Side-chain choices for a minibinder against YbeY

A protein surface that mixes exposed aromatic rings with acidic side chains poses an awkward problem: a binder has to cover the greasy parts without stranding the charged ones away from water. This site on the endoribonuclease YbeY from Synechococcus sp. is such a surface. All structures and binding outcomes described here were computed, not measured.

The target sequence: MELDLSLDASGVEIPEPLNGSLFAHDSWVPVLQQWIELVRSNPDLSCPSVVRQAPEVSLGLHFTNDAGIAELNSQWRQKSGPTDVLSFAALDDTPDWLEGEAVELGDIIVSVDTAQRQAQNHNHSLGYELHWLISHGLLHLLGWDHPDERRLSGMLALQERLLDSTGNVLPKGQRPVEIE

The starting minibinder, 73 residues long: SSAERIIKAMQKRVVRFAEQALEKQKDPEVRSYLNRLIELFEEGKDKEFREVLFEYMRKFGGEGGSSFTPYAR

This is the structural model for those sequences.
């Protein structure tokens, strides 16, 4: 399938040129395309039927700072303060029978400030942290959720498969995932 | 600001949903909310858009799981 990615990093200060590719559209298209294809092509994995058959899939990826994501967290979740990732799953509100040439998955918003702190605390690269957060957000866009421990384990296991498929191996020292 | 751009992107997704739903929706009250959301988006009335959206979700949203509420981690 074709991925129509909308990427915005205009509100993020990139402190070093070495990190520029982590925020580039052309860097994320093949990654997200690989992950969506892995999920939608496997009949044993839960995936919306409209996504399995769509010739084109679209989503937004937004890199922002703590202030930007805190404003969204306050307005859309009524929670104060920043978070590391927010995922607006468009399919939660779209009937399965809705037809169209392109399927809109929704948007993933990442605070680069929080991601940088978490990468340092977990002793791995910012690149790995961003892949982890974005893969997690993508699974939410595809209808995965973790209301209990069994569903969390299933979602994290799938997330590991996504990360492995793009060469992102989880460090042994990574902290346990917290449920929100 | 980047938050304002993201909010507009989210509103546009809601409007796309509303336009598609109006093609098949017959309930006059639901249609009224959907049309109002489209109007408020076009007028750039962000606060009013959010208020009408939350009212729509409260009245017609699914059980316990509110539509358009984002996932944190």
């Amino acid at each position: 399938m074709e991925l129509d990615l909308s990427l915005d990093a205009s509100g993020v200060e990139i402190p070093e040129p070495l990190n520029g590719s982590l925020f580039a559209h052309d860097s994320w298209v093949p990654v997200l395309q690989q992950w969506i294809e892995l999920v939608r092509s496997n009949p044993d994995l839960s995936c919306p039927s409209v996504v399995r058959q769509a010739p084109e899939v679209s989503l937004g990826l937004h890199f922002t700072n703590d202030a930007g994501i805190a404003e969204l967290n306050s307005q859309w979740r009524q929670k104060s303060g920043p978070t590391d990732v927010l995922s607006f799953a468009a399919l939660d509100d779209t009937p399965d029978w809705l037809e169209g040439e392109a399927v809109e998955l929704g948007d993933i918003i990442v605070s680069v400030d929080t991601a940088q702190r978490q990468a340092q605390n977990h002793n791995h690269s910012l690149g790995y942290e961003l892949h982890w957060l974005i893969s997690h957000g993508l699974l939410h866009l595809l209808g995965w959720d973790h209301p209990d421990e069994r569903r969390l384990s299933g979602m994290l296991a799938l997330q590991e498969r996504l990360l492995d498929s793009t060469g992102n191996v989880l460090p042994k020292g990574q902290r346990p995932v917290e449920i929100e | 600001s980047s938050a304002e751009r993201i909010i507009k992107a989210m509103q546009k997704r809601v409007v796309r949903f509303a336009e598609q739903a109006l093609e098949k929706q017959k309930d006059p009250e639901v249609r009224s909310y959907l049309n109002r959301l489209i109007e408020l988006f076009e007028e750039g009335k962000d606060k009013e858009f959010r208020e009408v959206l939350f009212e729509y979700m409260r009245k017609f949203g699914g059980e316990g799981g509110s539509s358009f509420t984002p996932y944190a981690r």

The binder laid its first helix across the target, touched it with its third helix, and paired a short strand near its C-terminus with a target strand. Each variant made one edit to the parent sequence, meaning the best design up to that point.

Here's my read on R13P: probably no real difference in predicted affinity. In the first helix, R13 had rested against target A90 and formed salt bridges with target E104 and D107. Proline only grazed E104, while binder I6 picked up target T64. Losing salt bridges and putting proline in a helix would usually be costly, so the contacts leave this tie unexplained. The parent sequence kept R13.

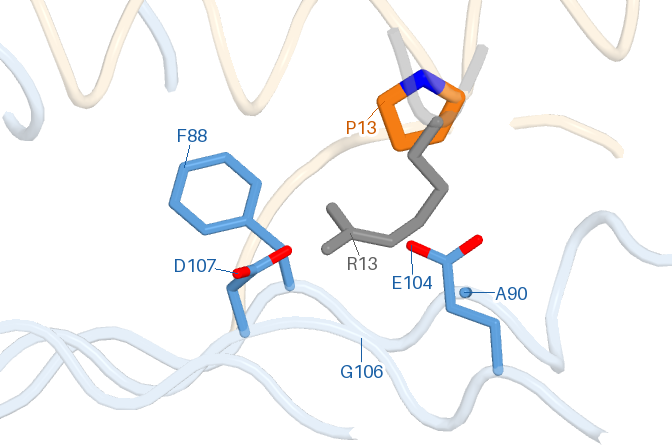
R13P near target A90, E104 and D107, with the old side chain in gray, the new one in orange and target residues in blue. In every panel, a dashed line is a polar contact in that particular model; a bond that most other predictions lack is treated as absent in the text.

Predicted affinity for the F68Y variant went up. F68, in the loop before the binder's strand, had lain against target D93, whereas tyrosine settled against target W76 and F88. Aromatic neighbors plausibly suited the ring better than a carboxylate did. The whole pose also shifted, with binder R13 gaining a hydrogen bond to target S58 and binder L53 leaving W76, so the benefit may not have been purely local. F68Y was carried forward.

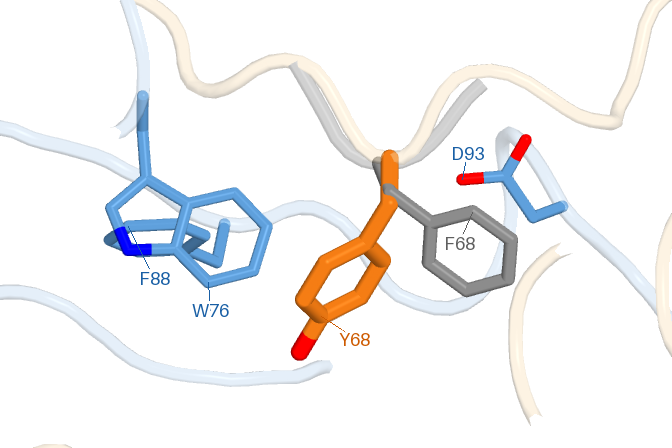
F68Y with target W76, F88 and D93.

With R16L swapped in, the binder was predicted to bind much like the parent sequence. In the shifted pose, R16 on the first helix had made a salt bridge with target D4 and a hydrogen bond to target S58. Leucine found no lasting partner, and neighboring binder F17 traded target W97 for A102. The arginine's polar contacts may have been worth little more than contact with water. The edit was dropped.

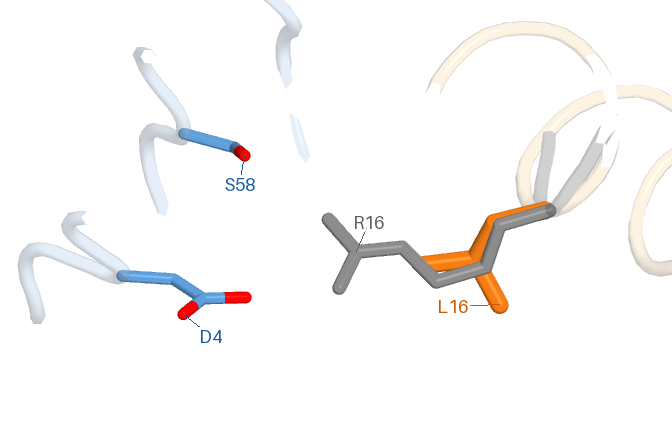
R16L with target D4 and S58.

The predicted effect of I6K on binding, judged against the parent sequence, was a large reduction. I6, on the first helix, had nestled among target H62, T64, L72 and I109. With lysine there, the binder could not be placed reliably, so there were no new contacts to interpret. The likely trouble was the cost of burying a charge in a largely nonpolar patch. Isoleucine stayed.

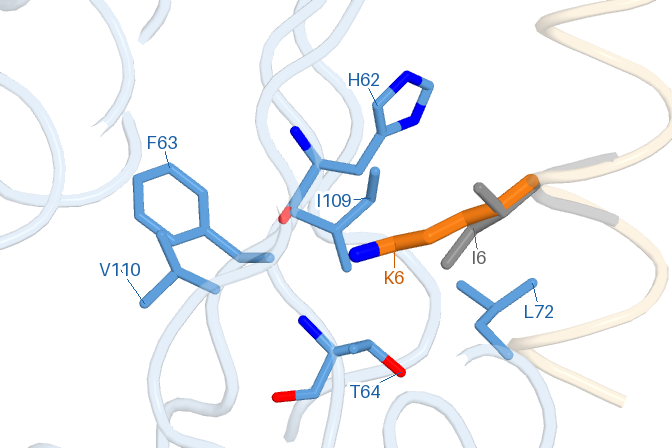
I6K laid onto the parent sequence's pose, among target H62, T64, L72 and I109.

My read on I7E: probably a large gain in predicted affinity. One position along the same helix, I7 had touched target L72. Glutamate instead lay against target W76 and hydrogen-bonded to it. Binder M10 also gained contact with W76, and binder R13 and R50 reached target G106 and Q75, respectively. Tryptophan offers an NH donor as well as a greasy face, and satisfying that donor may have helped seat the helix. I7E joined the parent sequence.

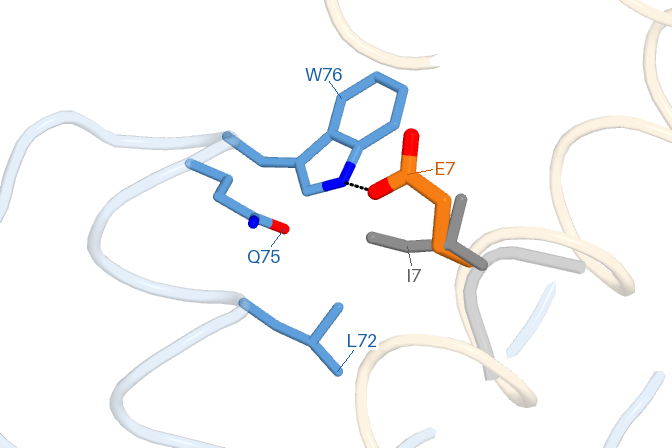
I7E with target L72, Q75 and W76.

Predicted affinity for the S66K variant stayed about the same. S66, in the binder's loop, had only brushed target L91 and D92, and lysine did no more than brush target D145. Elsewhere, binder R73 exchanged its contact with target E180 for a salt bridge to target E129. A positive charge near acidic loops looks attractive, but this one formed no salt bridge of its own and was not kept.

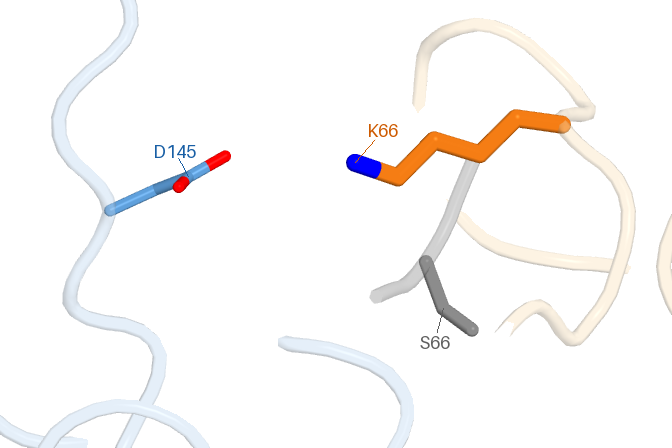
S66K near target D145, with the old binder laid onto the new pose.

Swapping in F17M gave a stronger predicted binder. F17, on the first helix, had leaned on target W97 and L98. Methionine held those contacts and extended to target A90 and E104, while the backbone of binder R73 gained a hydrogen bond to target H136. A side chain without a rigid ring may have fitted these target loops more easily. F17M was carried forward.

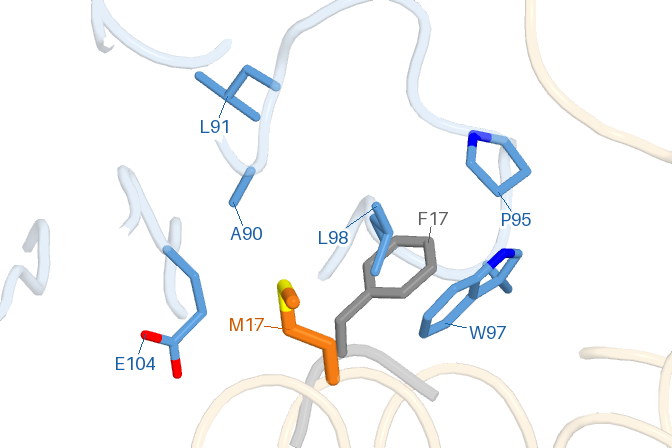
F17M with target A90, W97, L98 and E104.

The modelled effect of M17V on binding was neutral. Valine retained target E104 but gave up methionine's contacts with A90, W97 and L98. Further along the helix, binder Q20 engaged target E101 and binder E23 met target L98, perhaps compensating. Since valine matched methionine, the earlier gain may have owed more to removing the ring than to methionine's reach. M17 remained.

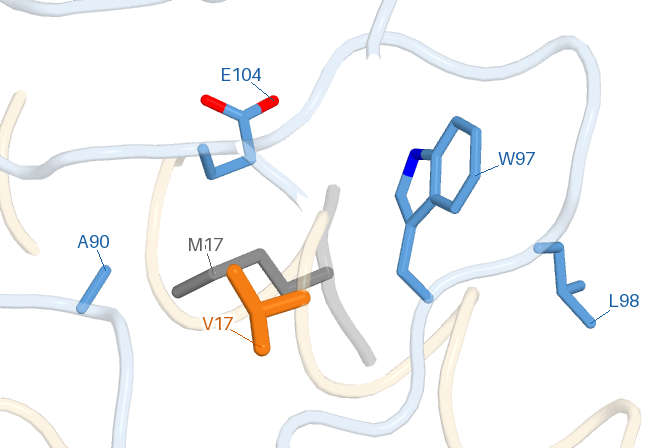
M17V with target A90, W97, L98 and E104.

Here's my read on S66L: probably a gain in computed affinity. Neither serine in the current parent sequence nor the new leucine held a steady contact with the target, so local contacts do not explain the result. Binder K24, T69 and R73 gained contacts with target W97, D92 and E180, respectively, while binder Y68 lost target A90 and R73 lost its bond to H136. An indirect effect on the loop's shape is possible. S66L was kept.

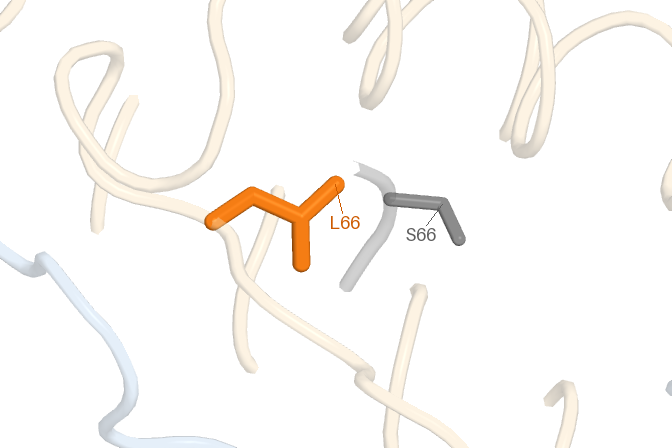
S66L with the old binder laid onto the new pose and no target residue close enough to draw.

Predicted affinity for the K47E variant was essentially unchanged. This position on the binder's third helix had no persistent target partner as either lysine or glutamate, although binder R73 slipped off target E180 in the variant. Reversing a charge apparently mattered little away from the interface, even against an acidic target. The parent sequence retained K47.

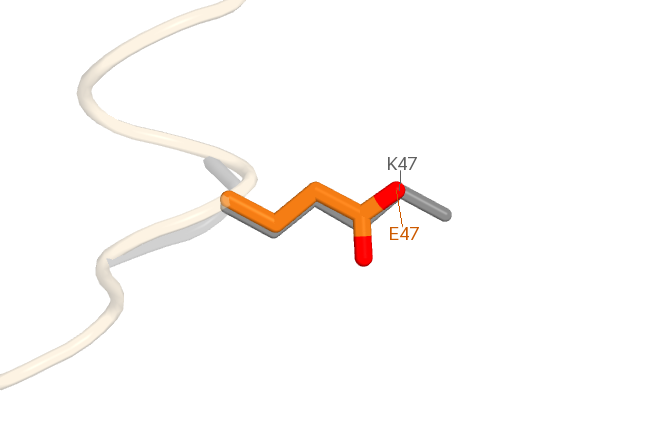
K47E, with no target residue close enough to draw.

With Q20S in place, the binder ended up level with the parent sequence in predicted affinity. Q20, on the first helix, had skimmed target A102 and E104, and the shorter serine fell out of contact. Binder K24 gained a hydrogen bond to the backbone of target E99. Glutamine's glancing contacts probably contributed little, leaving little to lose. The edit was set aside.

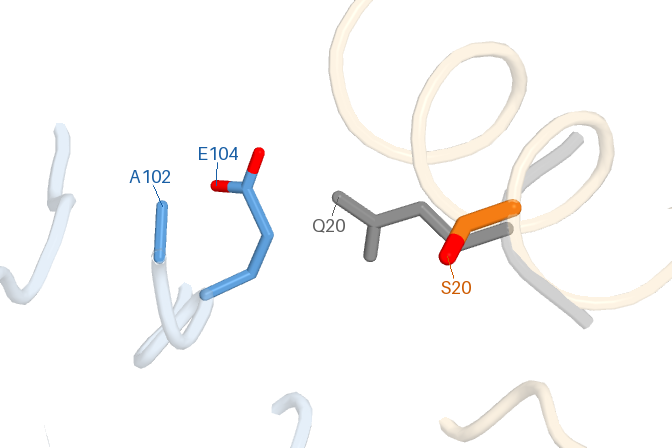
Q20S with target A102 and E104.

Judged against the parent sequence, the expected effect of T69S on binding was neutral. T69, in the binder's strand, had made a backbone hydrogen bond with target A89 and rested against target D92. Serine preserved both and added a hydrogen bond to D92. The backbone pairing was probably what counted, with the added bond merely replacing one to water. T69 stayed.

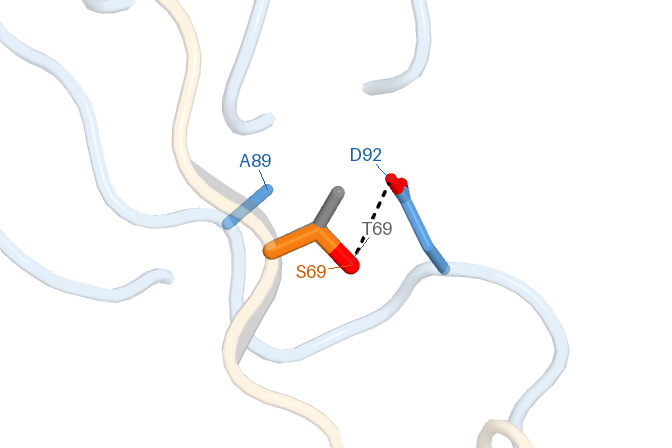
T69S with target A89 and D92.

My read on A3T: probably no real change in predicted affinity. A3, near the start of the first helix, had sat against G68 and E71 on a target helix. Threonine touched target E71 and L72 instead, while binder S2 lost its hydrogen bond to target T64 and binder I6 lost target I109. The extra bulk seemed to rearrange the packing without improving it, and alanine was retained.

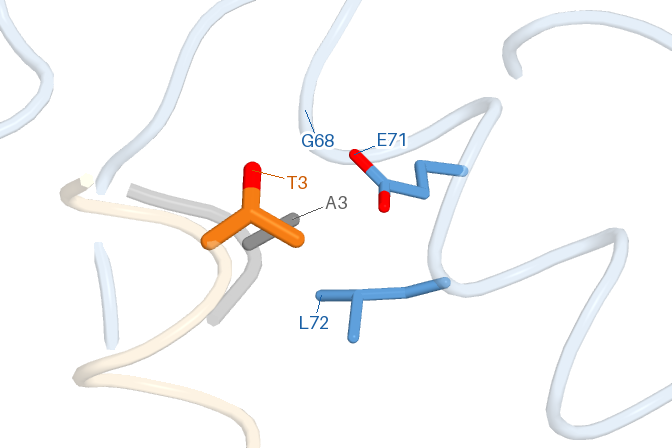
A3T with target G68, E71 and L72.

Predicted affinity for the P70E variant held steady. P70, in the binder's strand, had lain against target R77 and F88, and glutamate did the same. No salt bridge appeared despite the nearby arginine. Glutamate's methylene groups may simply have stood in for the proline ring. The edit was not carried forward.

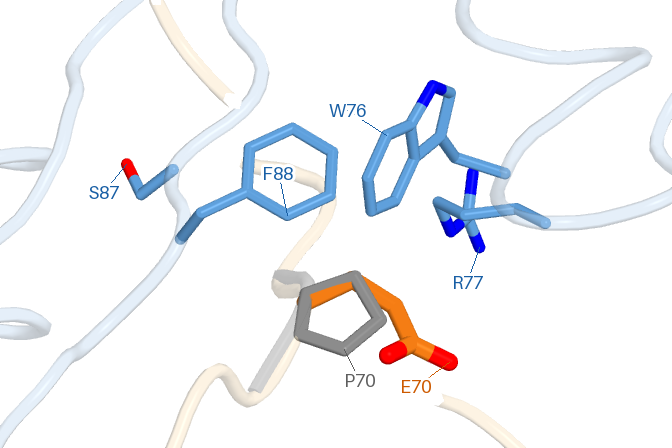
P70E with target W76, R77, S87 and F88.

Swapping in M10F left predicted binding about where it was. M10, on the first helix, had contacted target W76, F88 and D107. Phenylalanine added target L72 and I109, but binder T69 lost its packing against target D92 and binder R73 left target E180. Broader local contact may have been offset by those losses, or the patch may already have been adequately covered. Methionine stayed.

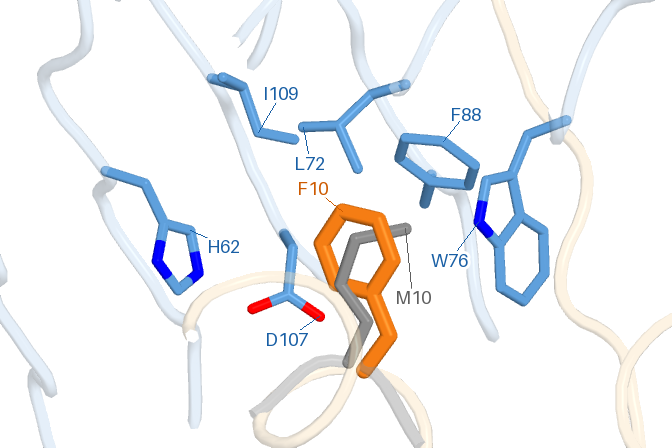
M10F with target L72, W76, F88, D107 and I109.

The predicted effect of M10L on binding, relative to the parent sequence, was neutral. Leucine reproduced methionine's contacts with target W76, F88 and D107, with the same losses at binder T69 and R73 that accompanied phenylalanine. That it tied without extra contacts suggests those losses were minor, and that any of these hydrophobic side chains covered the patch well enough. The edit was not adopted.

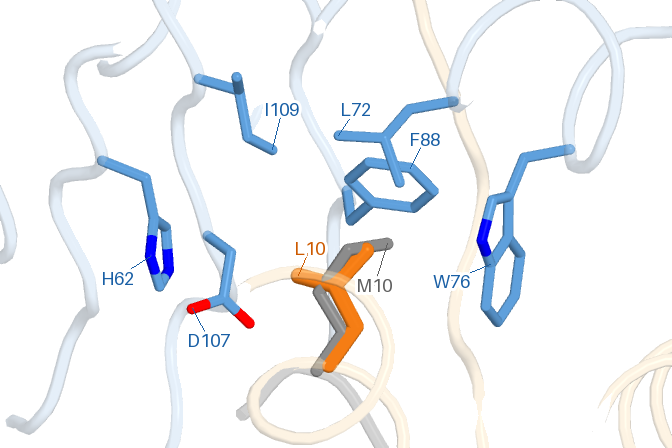
M10L with target W76, F88 and D107.

The best design overall was I7E/F17M/S66L/F68Y. Its predicted binding was far better than the start's, and its interface was modelled with confidence.

Its sequence: SSAERIEKAMQKRVVRMAEQALEKQKDPEVRSYLNRLIELFEEGKDKEFREVLFEYMRKFGGEGGLSYTPYAR

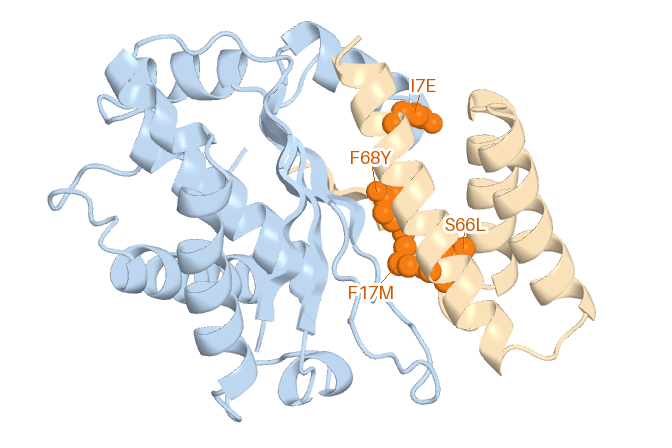
The whole final complex, with the target in pale blue, the binder in pale orange and side chains that differ from the start as orange spheres.

The predictions favor a binder that surrounds target W76 and F88. On the first helix, that means glutamate at position 7 to hydrogen-bond with the tryptophan and a sizeable hydrophobic residue at 10, where methionine, leucine and phenylalanine were comparable. From the loop, it means tyrosine at 68, which in the final model touched both rings and hydrogen-bonded to target D107. Binder position 6 favors nonpolar isoleucine against target L72 and I109, position 17 favors methionine or valine over phenylalanine, and position 66 favors leucine for reasons the contacts left unclear.

At the C-terminal end, binder T69 and Y71 paired backbones with target A89 and S87, and binder R73 formed a salt bridge with target D84, though Y71 and R73 were never varied. The clearest thing to avoid is lysine at binder position 6, and by inference any buried charge there. The predictions also gave no reward for charges merely placed near an opposite charge; the added charge they favored was one with a specific hydrogen-bond partner on the target.